# Shaping a minibinder against a PKD domain-containing protein

A tryptophan on a β-strand marked the site on the target, a PKD domain-containing protein from Micrococcaceae. All structures and outcomes here were computed predictions, untested by experiment.

Target sequence: MQPATVGSQPGPHTLRGQETNFYADATVQEFNITLLGQKVHITATPATYTWNYGDGTLWGPTISAGAPLPDERIGEQTKTSHIYTATGKYAINLTTHFNGTYTVNGGPNLPIPGQGNIASNPLGLTVWRAVTHNYADNCNENPNGVGC

Starting 65-residue minibinder: MSDADRRRVLAEFEFENEDGTRVIRRQFADFDDRTRILWAVVPLGDGDPYSIVVRQRIPDDVRIR

The predicted pose of the binder on its target:
Amino acid sequence: MQPATVGSQPGPHTLRGQETNFYADATVQEFNITLLGQKVHITATPATYTWNYGDGTLWGPTISAGAPLPDERIGEQTKTSHIYTATGKYAINLTTHFNGTYTVNGGPNLPIPGQGNIASNPLGLTVWRAVTHNYADNCNENPNGVGC
Amino acid sequence: MSDADRRRVLAEFEFENEDGTRVIRRQFADFDDRTRILWAVVPLGDGDPYSIVVRQRIPDDVRIR
């Protein structure tokens, strides 16, 4: 089974204390295998997700895989966003929990007991601290201001 | 928030990572006087993919023109 692809906004750099949006794509996966001379068709459906934000914080299981934000909304809180409290380099991954069904030789669709669990490849993220200051007037009024 | 509520202010952004690498940028940012939210996309290095979004509320006691 293939892992979900994880993204962040912003990325690959973000700020501590600011919301970083995380999202993934996970799709229904289908497999055809031969077992003991039988044709088995397997369908794996994403059900829930567990986010590991790489700083000791876990979120889930949740039904939300998140979604990308339009550029002008980056920094807003989402169901899958996270605030880092320390600078550093973090590895984020998502575990997707799948429910499965199968057929044998085109027969009835039967449930697979339990869930499959597949972790994403890690997403690398560098967290910076920021100071914003020197909110400028024009240079005639504030000759020491930003851009002067 | 709409574009009509925002004005452009010139600001200095200082970023520091965990190993002490510092980046200083001076550029215009969007500022909404009602919410006092300052918003900017700020490049951290060469090339477009290394930008960072700054979204901050500016304290009421900080003067902005």

The binder's first strand paired with the target's backbone just beyond that tryptophan, W128, while its fourth strand lay against target H13, L15 and Q18.

## The first strand and nearby loops

Round 1 combined A11M and E12R in the first strand, and the variant was predicted to bind better. Binder M11 lay against target T132, H133 and N134, whereas alanine had touched Y135. Binder R12 kept the backbone hydrogen bond to target H133 but lost glutamate's other contacts, and binder L10 gained backbone bonds to target N134 and Y135. Improved strand pairing may have helped, though neither edit could be credited alone. Both were kept.

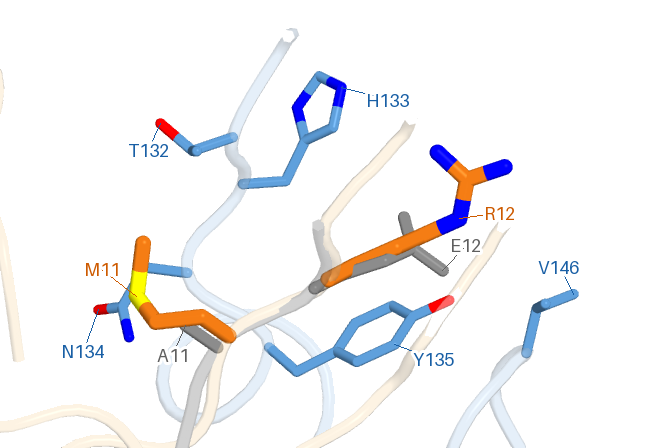
A11M and E12R beside target T132 to Y135, with old side chains gray, new ones orange and target residues blue. The close-ups each come from a single predicted structure, whose polar contacts are dashed; a bond that most other predictions lack is treated as absent in the text.

Round 2 made E18P, and the predicted binding outlook was positive. In the loop after the first strand, proline gave up a salt bridge to target K89, stayed against T87 and G88, and reached T126 and V127. Its compact ring apparently suited this patch better than a flexible, charged side chain. The edit was kept.

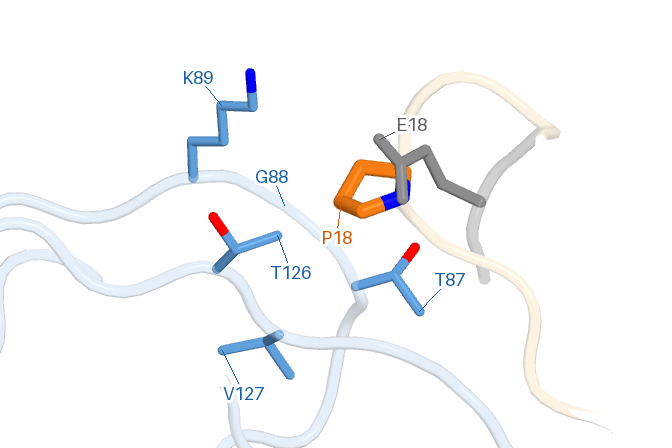
E18P with target T87, G88, K89, T126 and V127.

Round 3 tried Y50F, and neither the variant nor the best design so far was the clearly better predicted binder. Without its hydroxyl, this loop residue still touched target H13 but traded P12 for W128, seemingly an even exchange. Tyrosine stayed.

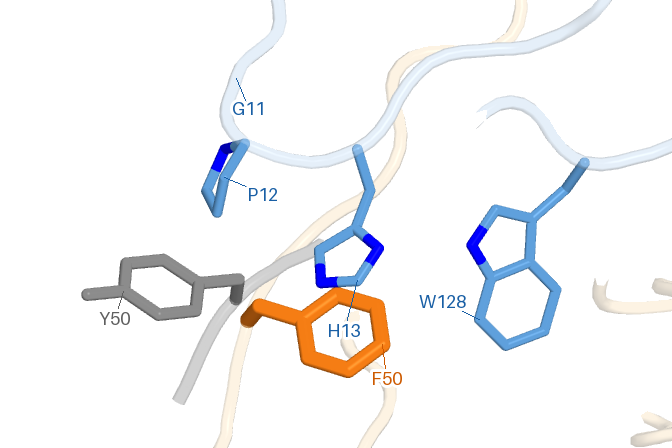
Y50F with target P12, H13 and W128.

With P18E and R63H in round 4, affinity was expected to decrease. Glutamate recovered the salt bridge to target K89 but lost T126 and V127. In the binder's tail, H63 made a backbone hydrogen bond to target N134, which arginine had only grazed. Round 2 suggested that losing proline was the cause, although R63H could have contributed. Both edits were dropped.

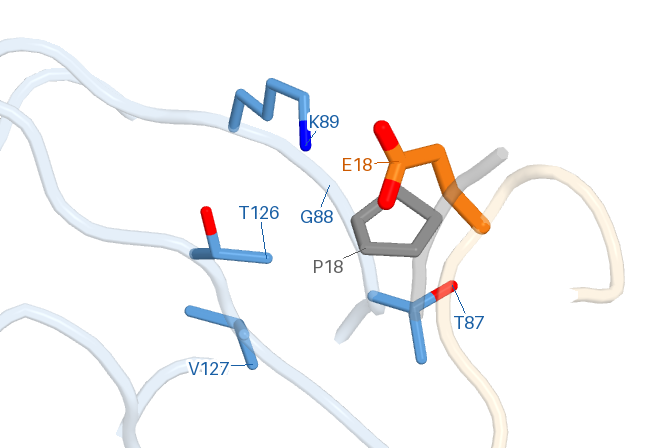
P18E with target T87, G88, K89, T126 and V127.

## Around target W128 and along its strand

The F15I variant of round 5 was predicted to bind worse. From the first strand, phenylalanine had spanned target L15, W128 and A130, while isoleucine reached only W128. The shorter, branched side chain probably could not cover this nonpolar surface, and phenylalanine was retained.

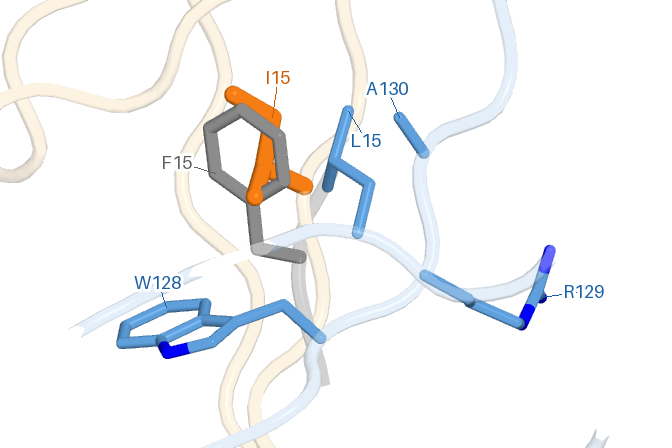
F15I with target L15, W128 and A130.

For L44F in round 6, the computed binding outlook was neutral. Leucine in this loop had touched target H13 and W128, and phenylalanine kept only W128. The larger hydrophobic group offered no evident advantage, so leucine stayed.

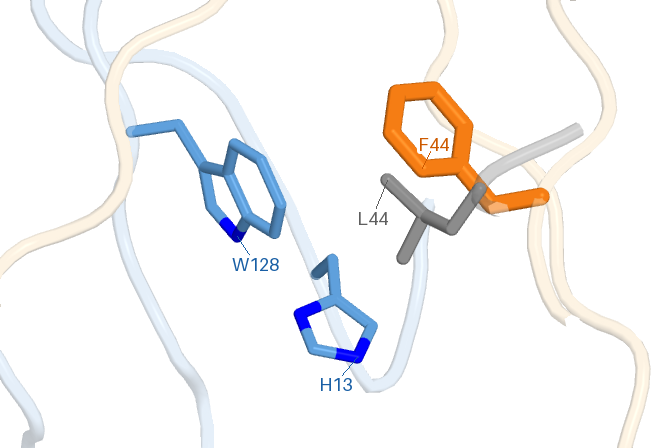
L44F with target H13 and W128.

Round 7 tried R12M, and the prediction favored neither the variant nor the best design so far. Methionine preserved the backbone bond to target H133 and added packing against H133, Y135 and V146. Losses elsewhere, including binder M11's contact with target H133, may have offset this. Arginine remained.

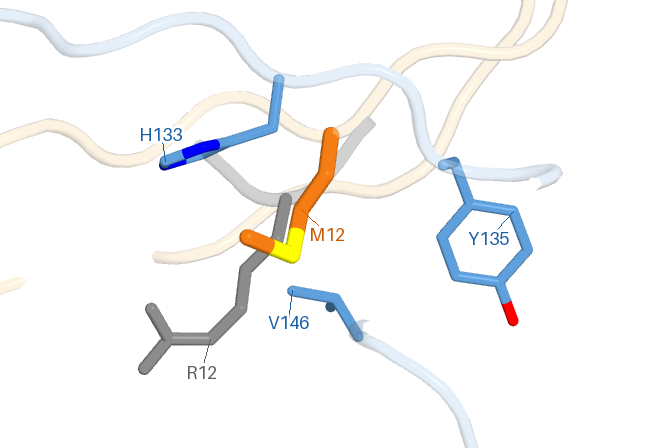
R12M with target H133, Y135 and V146.

With E16T in round 8, affinity was expected to increase. Threonine kept the backbone bond and packing with target R129 but gave up the salt bridge to it. Binder W39 also gained contact with target E72. The contacts did not clearly explain the gain, though threonine's preference for β-strands may have steadied the pairing. The edit was kept.

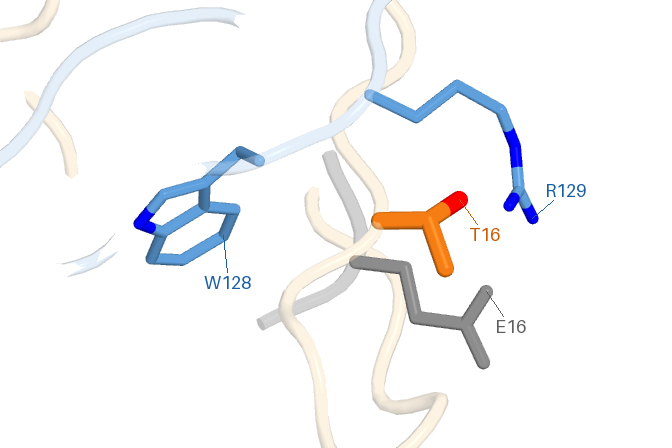
E16T with target W128 and R129.

## The surface around target H13

Round 9 combined F13S, L44F and Y50S, and the variant was predicted to bind far worse. Binder F13 had rested on target T132, binder L44 on target H13 and W128, and binder Y50 on target P12 and H13. The variant could not be placed reliably, so its contacts were unknown. Replacing two aromatic rings with small serines plausibly removed packing at the interface or within the binder, but no single edit could be blamed. All were discarded.

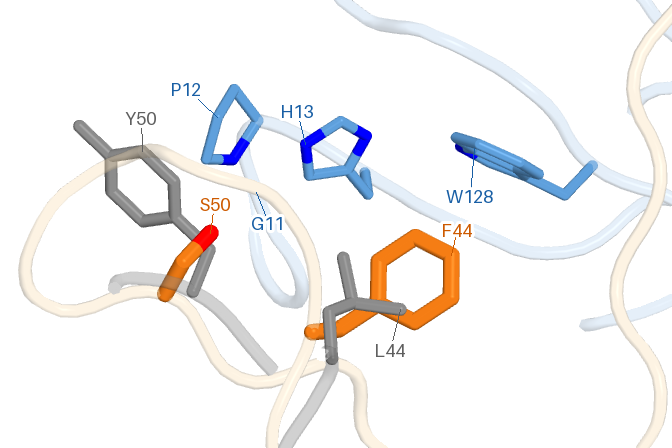
L44F and Y50S with target P12, H13 and W128.

Round 10 brought L10K, Y50D and I52L, with a positive predicted binding outlook. Lysine preserved leucine's backbone bond and packing with target Y135. Aspartate stayed against target P12 and H13 and added a hydrogen bond to H13. On the fourth strand, binder L52 reached target H13 and T14 as well as isoleucine's partners, L15 and W128. The new bond and broader packing were both plausible contributors, and all three edits were carried forward.

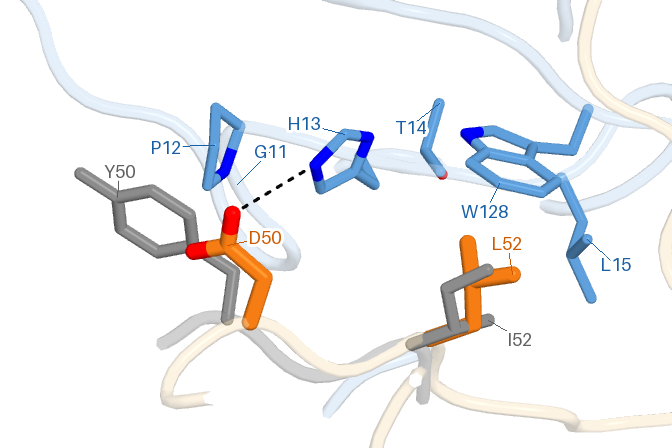
I52L and Y50D with target P12, H13, T14, L15 and W128.

Round 11 tried L44E, and the best design so far was the better predicted binder by a wide margin. Glutamate touched target H13 but lost W128, and binder D50 lost its hydrogen bond to target H13. Leucine and phenylalanine had both reached the tryptophan, suggesting that this position needed a nonpolar group and tolerated a carboxylate poorly. Leucine stayed.

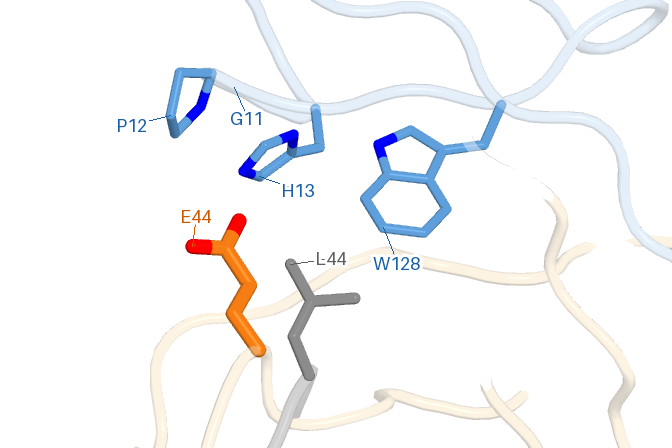
L44E with target P12, H13 and W128.

## Across the binder's sheet and loops

With E14T, W39F and R65N in round 12, affinity was expected to stay put. Threonine kept the first strand's backbone bond to target V131. On the third strand, phenylalanine still touched target E72 but lost D71 and, lacking tryptophan's ring NH, the hydrogen bond to I74's backbone. The terminal asparagine kept a backbone bond to target N134 and packed against it, but lost the salt bridge to D137. A new bond from binder R55 to target E72 may have compensated. None was kept.

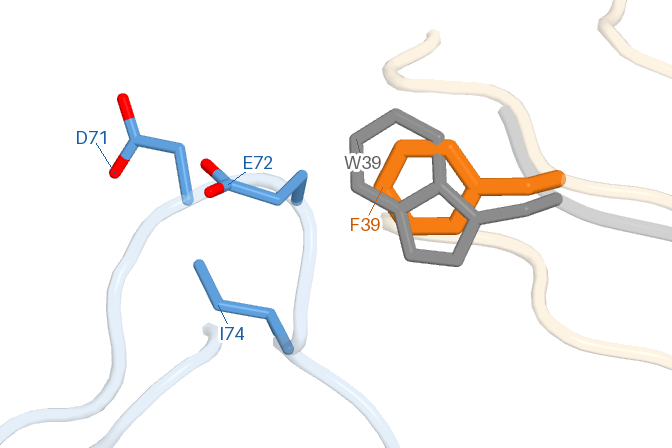
W39F with target D71, E72 and I74.

Round 13 paired E14T with R34A, and the variant was predicted to bind about as well. The bond to target V131 needed only backbone atoms and again survived, while binder loop position 34 had no lasting target contact before or after. Neither edit was adopted.

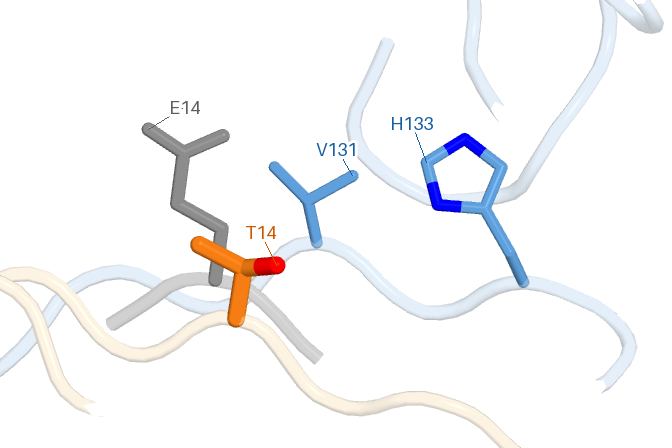
E14T with target V131 and H133.

For N17D and G45A in round 14, the modelled binding outlook was neutral. On the first strand, aspartate lay against target W128 as asparagine had. Neither glycine nor alanine at binder loop position 45 engaged the target consistently. Both edits were set aside.

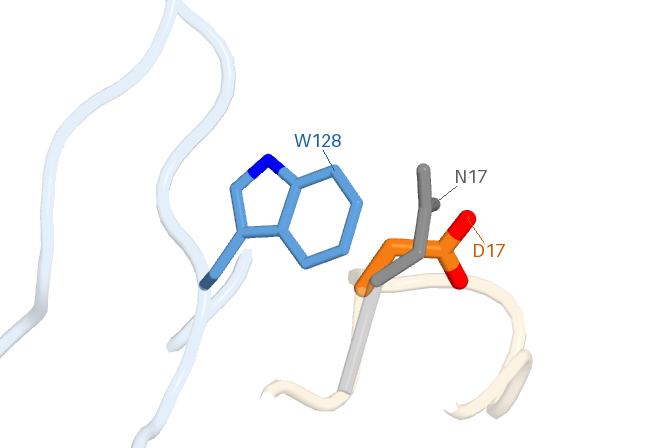
N17D with target W128.

Round 15 tried N17D alone, and neither the variant nor the best design so far emerged as the better predicted binder. The similarly shaped aspartate again kept contact with target W128, although binder R65 lost its salt bridge to target D137. Charge seemed to matter little at binder position 17, and asparagine stayed.

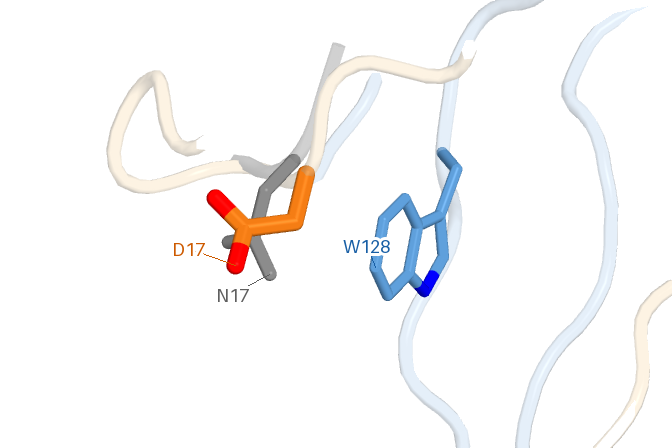
N17D beside target W128.

With Q56E in round 16, affinity was expected to hold steady. Glutamine and glutamate can both accept hydrogen bonds, and each bonded to target T132 from the fourth strand, which probably explained the tie. Glutamine was retained.

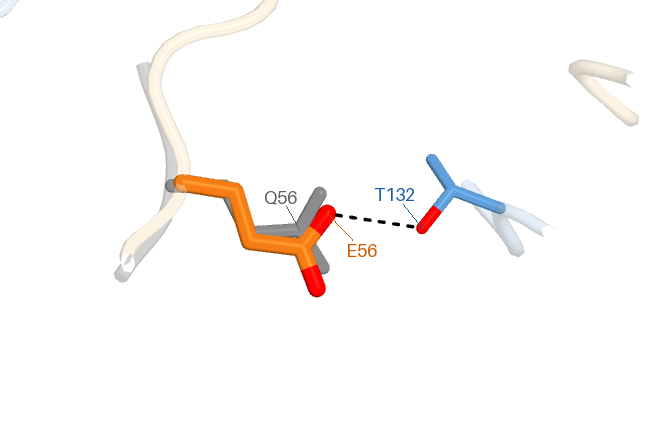
Q56E with target T132.

## The whole interface

The best design overall came from round 10 and carried L10K, A11M, E12R, E16T, E18P, Y50D and I52L. It was predicted to bind far better than the start, with a confidently modelled interface.

Final sequence: MSDADRRRVKMRFEFTNPDGTRVIRRQFADFDDRTRILWAVVPLGDGDPDSLVVRQRIPDDVRIR

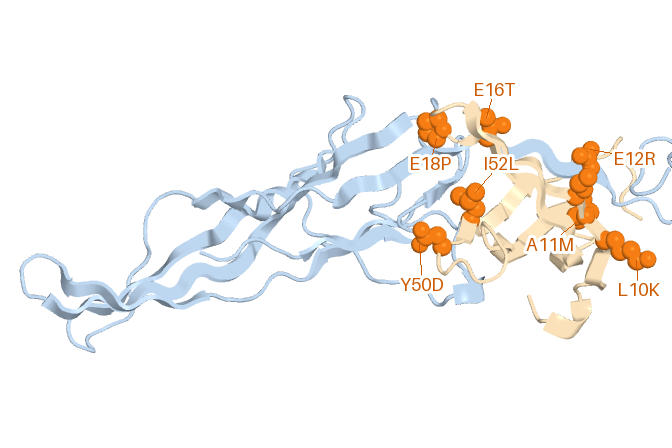
The final complex, with the target pale blue, the binder pale orange and side chains that differ from the start as orange spheres.

The predictions favored a binder strand whose positions 10, 12, 14 and 16 paired through the backbone with target Y135, H133, V131 and R129. Side chains at binder positions 12 and 14 could vary, while threonine was preferred at 16 and proline at 18, each over a salt-bridging glutamate.

Around target W128, they favored an aromatic ring at binder position 15 and a hydrophobic side chain at 44. Binder D50 and L52 suited the surface around target H13, although their benefit was seen only together with K10. The changes to avoid, by these predictions, were shrinking binder F15 to isoleucine, placing a negative charge at 44, and the combination that put serines at 13 and 50.